# Design review of a nanobody against thioredoxin

The target was thioredoxin from Gammaproteobacteria: MTNQVIKLNDQNFESLNKKDAKLVVRLWAEWCAPCQMMSPIYEQVADNLADENIIMGELNIDDFPSVAAKLAVRSIPTVVVFKNGKEINRSVGMMPAPELQALILKD

The starting nanobody, numbered sequentially along its chain, was: QVQLVETGGGLVQPGGSLRLSCTASGFTFDDYNDYWVRQAPGKGLEWLSEIIADTGATSYADSVKGRFTISRDNAKNTLYLQMNSLQPDDTAVYFCAKWPSGIDLSKRQPSYWGQGTQVTVSS

Here is the predicted structure of the unmutated complex.
């Protein structure tokens, strides 16, 4: 499996957040150079976690600003981790794959 | 007029050290994050390090963690990269960059990149 990252929108963000899996949301935009450099890191982590009960998603803040506002995101890239519909972790800025994976696996 | 100028590159032997500087001229960048990025011959851009503007938090790519240290001196409007234990695969053009920290869609601001400084690690 070569691409495990789901493109989120305002509808599937809500429905996926109700599932019994962790939901990971990367907030990004086309104009965001560090977001572009983070993409291969995020994809590597998604591949590493493909057998876990974890949904790896990304949300374009220009296309879906209401979700970014709901999550109180003020800078990008930002990664938010949800479990049972509740935010349990977040991180702002760049990080390497091992740190991002640890952020996601932490309870 | 905003300019970022990198200095401090050069030729160094394996195991050696260099300190890169990146001096900004023009406007002060309160709400800009700071970055170091490199490009090895024939390869794409590689993110190395970041300082988050409002928290001062630093992060590093796994390939340079423990060997490289990002810092800045706001009084001198200068960003630094201390590079220790250099190896031949660290050979690259090194760029500093500044990117806006906020996502205020009504006030989108440009990013800035320097022109780069060559670092060559060779015996």
């Amino acid at each position: 499996m070569t691409n495990q990252v789901i493109k989120l929108n305002d509808q599937n963000f809500e429905s996926l957040n109700k599932k019994d899996a962790k939901l990971v949301v990367r907030l990004w935009a086309e104009w965001c150079a560090p977001c572009q450099m983070m993409s291969p890191i995020y994809e590597q982590v998604a591949d590493n976690l493909a057998d876990e009960n974890i949904i790896m998603g990304e949300l374009n803040i220009d296309d879906f600003p209401s979700v970014a506002a709901k999550l109180a995101v003020r800078s990008i890239p930002t990664v938010v981790v949800f479990k049972n519909g509740k935010e349990i972790n977040r991180s702002v800025g760049m990080m390497p794959a091992p740190e991002l994976q640890a952020l996601i696996l932490k309870d | 007029q905003v300019q970022l100028v990198e200095t401090g590159g050069g030729l160094v032997q394996p195991g050696g050290s260099l300190r890169l500087s990146c001096t900004a001229s023009g406007f002060t960048f309160d709400d800009y994050n700071d970055y170091w990025v490199r490009q090895a011959p024939g390869k794409g851009l590689e993110w190395l390090s970041e300082i988050i503007a409002d928290t001062g938090a630093t992060s590093y790519a796994d390939s340079v963690k423990g060997r490289f240290t990002i810092s800045r001196d706001n009084a001198k409007n200068t960003l630094y990269l201390q590079m220790n234990s250099l190896q031949p695969d660290d050979t690259a053009v090194y760029f500093c960059a500044k990117w806006p920290s906020g996502i205020d869609l009504s006030k989108r601001q440009p990013s800035y990149w320097g022109q780069g400084t060559q670092v060559t690690v060779s015996s």

All structures and changes in binding described here came from prediction, and none from measurement.

## CDR3, CDR2 and the loops around target Trp31 and Met94

The first mutant, I103W/R108W, altered two CDR3 residues. Binder Ile103 had rested against target Ile61 and Val73 through Ile76, with a backbone hydrogen bond to Arg74, while binder Arg108 lay against target Trp31. Predicted binding was judged far worse than that of the starting design. No reliable pose emerged; two bulky indoles may have been more than these loops could accommodate.

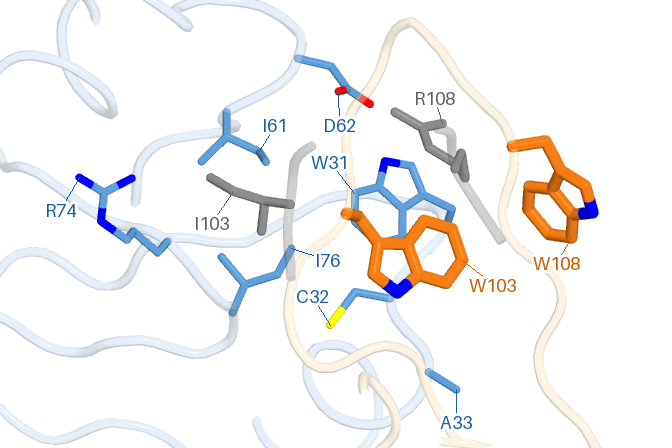
I103W/R108W overlaid on the earlier pose, with old side chains gray, new ones orange, and target residues including Trp31, Ile61 and Arg74 blue. Throughout, dashed lines are the polar contacts of just the one model drawn; the text goes by what most predictions agree on, which may be fewer bonds.

S59I/I103M replaced the same isoleucine along with CDR2 Ser59, which had hydrogen-bonded to the backbone of target Met94. The pair appeared to impair modelled binding. In a shifted pose, binder Met103 met target Trp31, Cys32 and Pro34 and bonded to the Ile76 backbone, while binder Ile59 only grazed target Pro96. Either the missing hydroxyl or the rearrangement could have been responsible.

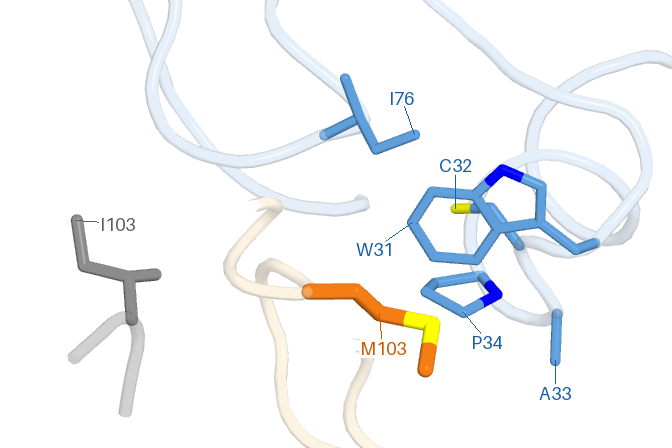
I103M near target Trp31, Cys32, Pro34 and Ile76, with the old binder overlaid on the new pose.

I103Q changed only the isoleucine that lay against target Ile61, Val73 and Ile76. The computed outcome was a large loss of binding, and the complex could not be modelled with confidence. A polar amide was probably a poor partner for these aliphatic side chains.

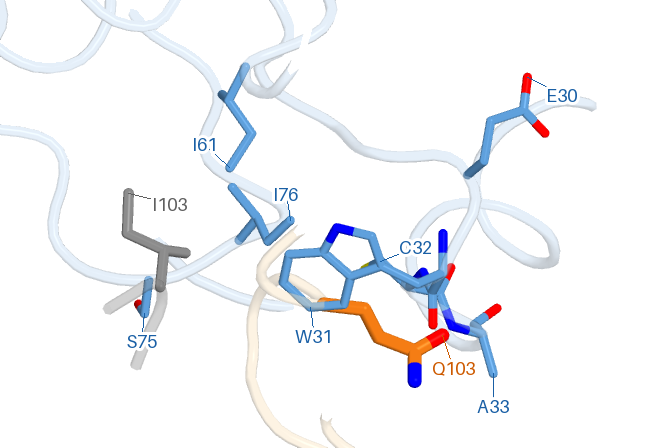
I103Q overlaid on the earlier pose, near target Trp31, Ile61, Ser75 and Ile76.

E50I/I103W combined tryptophan at binder position 103 with replacement of CDR2 Glu50, which had touched target Gly93 and Met94 and hydrogen-bonded to the latter's backbone. This binder was predicted to stick far less well than the current lead, still the starting design. With no dependable pose, crowding at position 103 could not be separated from the loss of the glutamate.

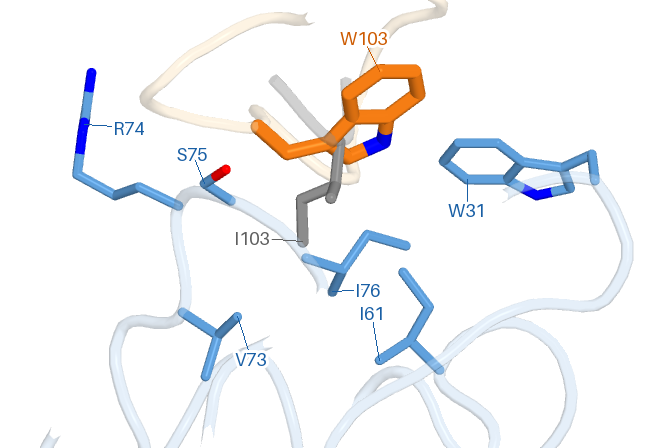
I103W beside target Trp31, Ile61 and Val73 through Ile76.

L105H/R108F put two rings into CDR3. Binder Leu105 had only brushed target Ile61 and Pro65, and binder Arg108 had leaned on target Trp31. Against the current lead, computed binding was judged far worse. The mutant had no convincing placement, so contacts offered no explanation, and neither mutation could be singled out.

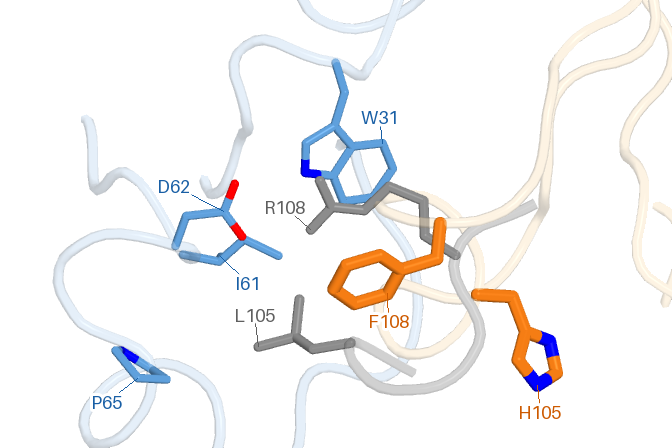
L105H/R108F overlaid on the earlier pose, near target Trp31, Ile61, Asp62 and Pro65.

## CDR3 at target Pro34, Ile61 and Asp62

W99F/L105I shrank binder Trp99, which had covered target Trp31 through Pro34, and exchanged the lightly engaged Leu105 for its beta-branched isomer. The pair appeared to improve predicted binding, and this mutant became the current lead.

The pose shifted. Binder Ile105 took over the site formed by target Ile61, Val73, Arg74 and Ile76, including the backbone bond to Arg74, while binder Ile103 moved against target Trp31. Binder Phe99 kept target Ala33 and Pro34, and binder Tyr35 and Ser101 both reached target Met94, although framework Trp47 lost target Met37 and Ile41. Seating both isoleucines on hydrophobic surface may have explained the gain, but neither mutation was tested alone.

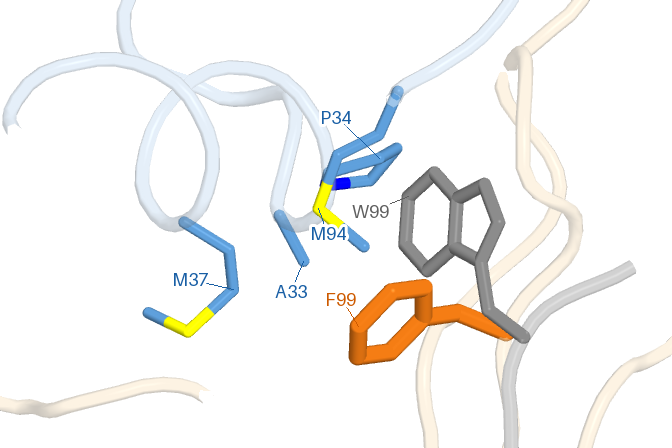
W99F near target Ala33, Pro34, Met37 and Met94, with the old binder overlaid on the new pose.

I105Q/S111W replaced the newly seated isoleucine and binder Ser111, which had skimmed target Ala33. The predicted result for target engagement was a large loss. The pose moved again, with binder Gln105 hydrogen-bonding to target Asp62 and binder Trp111 finding no stable partner. The polar bond probably did not make up for leaving the hydrophobic site around target Ile61.

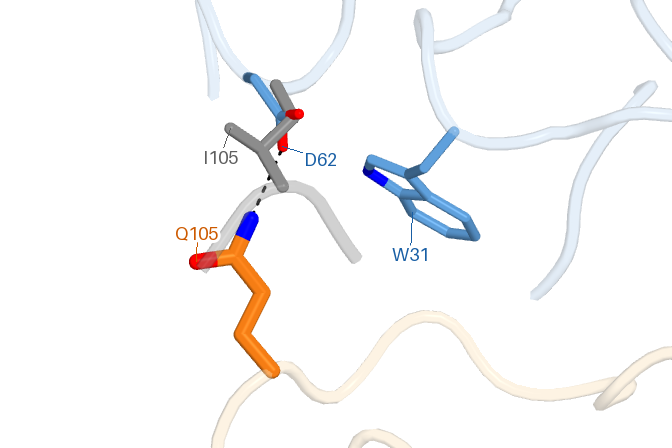
I105Q near target Trp31 and Asp62, with the old binder overlaid on the new pose.

D104Q/R108I removed two charges from CDR3. Asp104 had made only glancing contact with target Arg74 and Ser75, whereas binder Arg108 lay on target Trp31 and now formed a salt bridge with target Asp62. The resulting binder was expected to hold the target far more weakly than the current lead, and its pose was uncertain. Isoleucine could not supply that salt bridge, a plausible cost, though losing the aspartate may also have mattered.

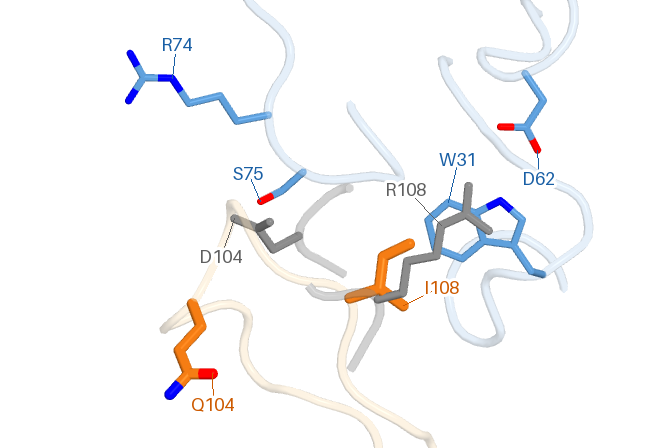
D104Q/R108I overlaid on the earlier pose, near target Trp31, Asp62, Arg74 and Ser75.

## CDR3 at target Gly93, Met94 and the Met37 helix

S101K changed a single CDR3 residue, whose backbone had hydrogen-bonded to that of target Met94. Its modelled binding was judged better, and it became the current lead. Binder Lys101 kept the backbone pairing, added a hydrogen bond to the target Met94 backbone and lay against Gly93. Framework Trp47 also regained target Met37. The long side chain probably suited the open surface over the glycine, where its amine could reach a backbone carbonyl.

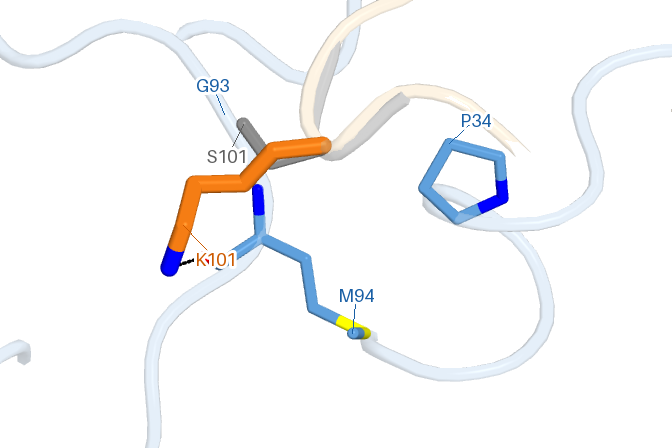
S101K beside target Pro34, Gly93 and Met94.

F99W/S106R restored tryptophan where binder Phe99 had touched target Ala33 and Pro34, and replaced binder Ser106, which had no lasting target contact. Together they appeared to strengthen computed binding, and both were carried forward.

Binder Trp99 now reached target Met37 as well as Ala33 and Pro34, while binder Arg106 had no steady partner. Binder Trp47 traded target Met37 for Ile41, binder Ser59 met target Pro96, and binder Lys101 lost its backbone pairing but kept its other bond to target Met94. The larger ring may have covered the helix better in this pose, although an indirect contribution from the arginine could not be excluded.

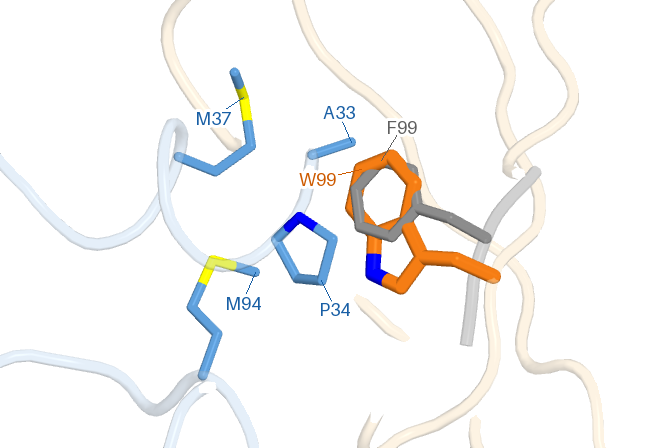
F99W beside target Ala33, Pro34, Met37 and Met94.

## The target loops at Trp31, Arg74 and Gly93 through Pro96

S59Y/I103Y introduced two tyrosines. Binder Ser59 had touched target Pro96, and binder Ile103 had sat against target Trp31 and Pro34 with a backbone bond to Ile76. The outcome was a large drop in predicted binding. Binder Tyr103 preserved those contacts and added target Cys32, but binder Tyr59 merely brushed target Glu99. Binder Trp47 and Trp99 lost target Ile41 and Ala33, respectively, suggesting that the added bulk disturbed packing nearby.

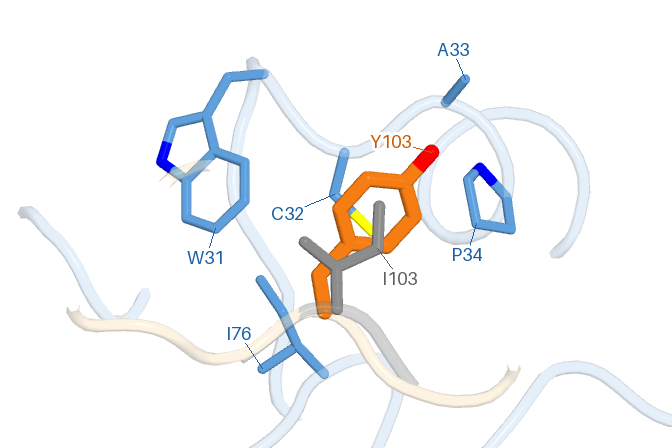
I103Y beside target Trp31, Cys32, Pro34 and Ile76.

I105E/R108W replaced the isoleucine on target Ile61, Arg74 and Ile76 and the arginine on target Trp31 and Asp62. This binder was predicted to adhere far less well than the current lead, and it yielded no trustworthy pose. Placing an acid at a hydrophobic site and removing a salt bridge were both likely penalties.

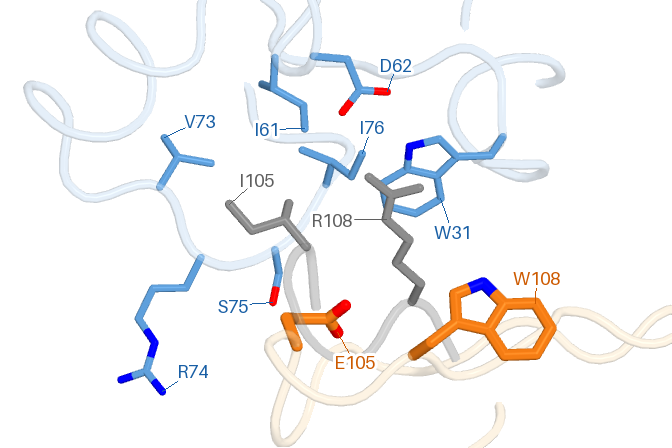
I105E/R108W overlaid on the earlier pose, near target Trp31, Ile61, Asp62 and Ile76.

K101M/I105S removed the binder's amine beside target Gly93 and Met94 and shortened its side chain facing target Ile61 and Ile76. Compared with the current lead, predicted binding was judged far worse. The binder shifted, leaving its Met101 in faint contact with target Arg74 through Ile76 and its Ser105 without a stable partner. Methionine could not donate lysine's hydrogen bond, and serine was probably too small and polar to stand in for isoleucine.

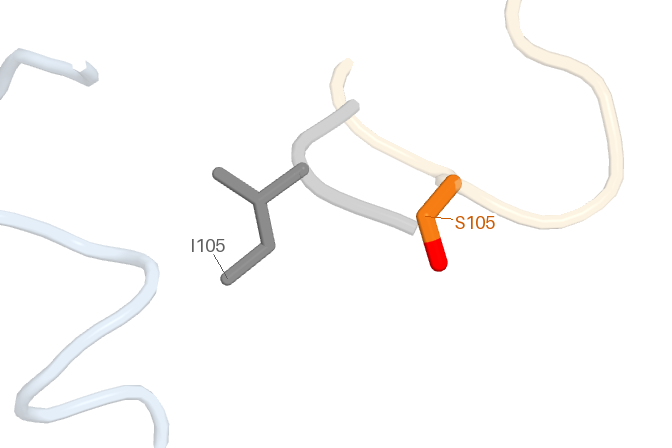
I105S with the old binder overlaid on the new pose and no target residue near enough to draw.

D104M/I105W changed binder Asp104, at the fringe of target Trp31, Arg74 and Ser75, and enlarged the neighboring isoleucine that rested on target Ile61 and Ile76. The pair appeared to impair modelled binding severely. No well-defined complex was obtained. The indole may have been too large for the site despite being hydrophobic, though the aspartate's removal confounded that reading.

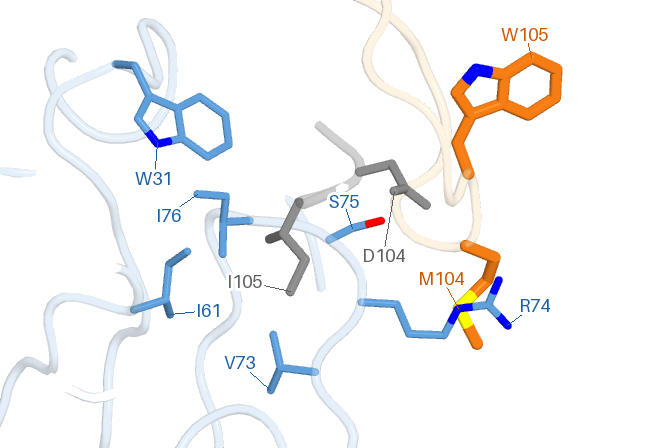
D104M/I105W overlaid on the earlier pose, near target Trp31, Ile61 and Val73 through Ile76.

I103M/R108I altered both binder residues that lay firmly against target Trp31, the first also touching target Pro34 and the second pairing with target Asp62. The computed effect on engagement was a large loss, with no credible pose. A poorer fit around the target's indole and the missing salt bridge could each have contributed.

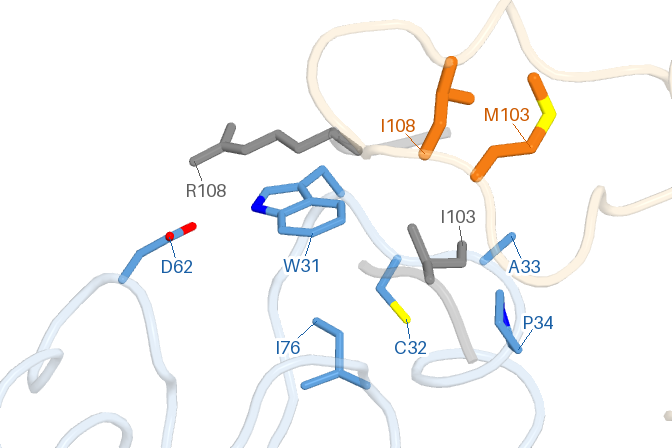
I103M/R108I overlaid on the earlier pose, near target Trp31, Pro34, Asp62 and Ile76.

D104T changed only the aspartate that skirted target Trp31, Arg74 and Ser75. The binder bearing it was predicted to stick less well than the current lead. Its Thr104 still grazed target Arg74 and Ser75, but binder Trp47 lost target Ile41 and binder Ser59 lost target Pro96. The local contacts explained little. The aspartate may have shaped the loop or offered a favorable charge near target Arg74, which would also fit the losses seen with glutamine and methionine there.

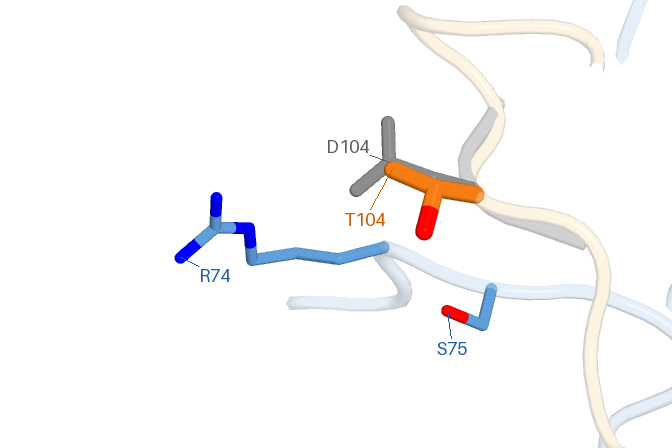
D104T beside target Arg74 and Ser75.

K101Q/R108E neutralized the lysine at target Gly93 and Met94 and reversed the charge facing target Trp31 and Asp62. Its computed binding was judged far below that of the current lead, and its placement remained unresolved. Glutamate would be expected to repel target Asp62, and glutamine may have lacked lysine's reach.

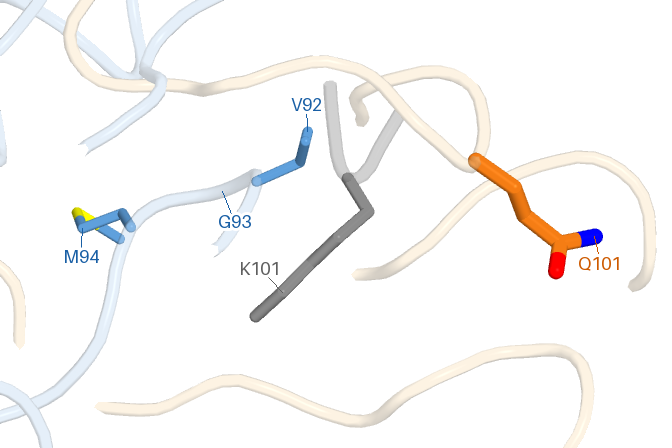
K101Q overlaid on the earlier pose, near target Val92, Gly93 and Met94.

## The whole interface

The best design overall carried S101K/L105I/S106R, with position 99 returned to tryptophan. Its interface was modelled with confidence, and its predicted binding was far better than that of the starting nanobody.

Its sequence was: QVQLVETGGGLVQPGGSLRLSCTASGFTFDDYNDYWVRQAPGKGLEWLSEIIADTGATSYADSVKGRFTISRDNAKNTLYLQMNSLQPDDTAVYFCAKWPKGIDIRKRQPSYWGQGTQVTVSS

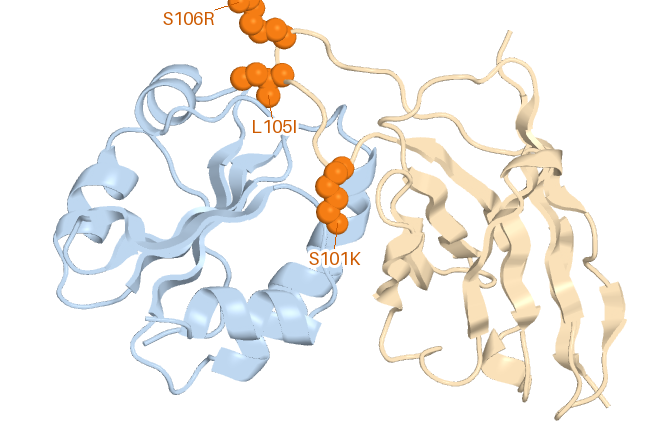
The final complex, with the target pale blue, the binder pale orange and the side chains of S101K/L105I/S106R as orange spheres.

The predictions favored a CDR3 with two medium-sized, branched hydrophobic residues: Ile103 against target Trp31 and Pro34, and Ile105 against target Ile61 and Ile76. Their backbones bonded to target Ile76 and Arg74, respectively. Long basic side chains flanked them, with binder Lys101 reaching the target Met94 backbone and binder Arg108 spanning target Trp31 and Asp62. Single mutations supported lysine at 101 and aspartate at 104, whereas Arg108 was only ever changed alongside another residue, and the contribution of Arg106 remained unknown.

The favored pose also set an aromatic residue, binder Trp99, on target Ala33, Pro34 and Met37. Framework Val37, Leu45 and Trp113 gathered around target Met37, while binder Tyr35 and Trp47 covered target Met94, although none of these five was varied.

The predictions argued against polar or bulky aromatic residues at binder positions 103 and 105, methionine at 103, larger side chains at 59, and removal of the charges at 101, 104 and 108. Most of those cautions rested on paired mutations, so they applied more firmly to the combinations than to any one residue.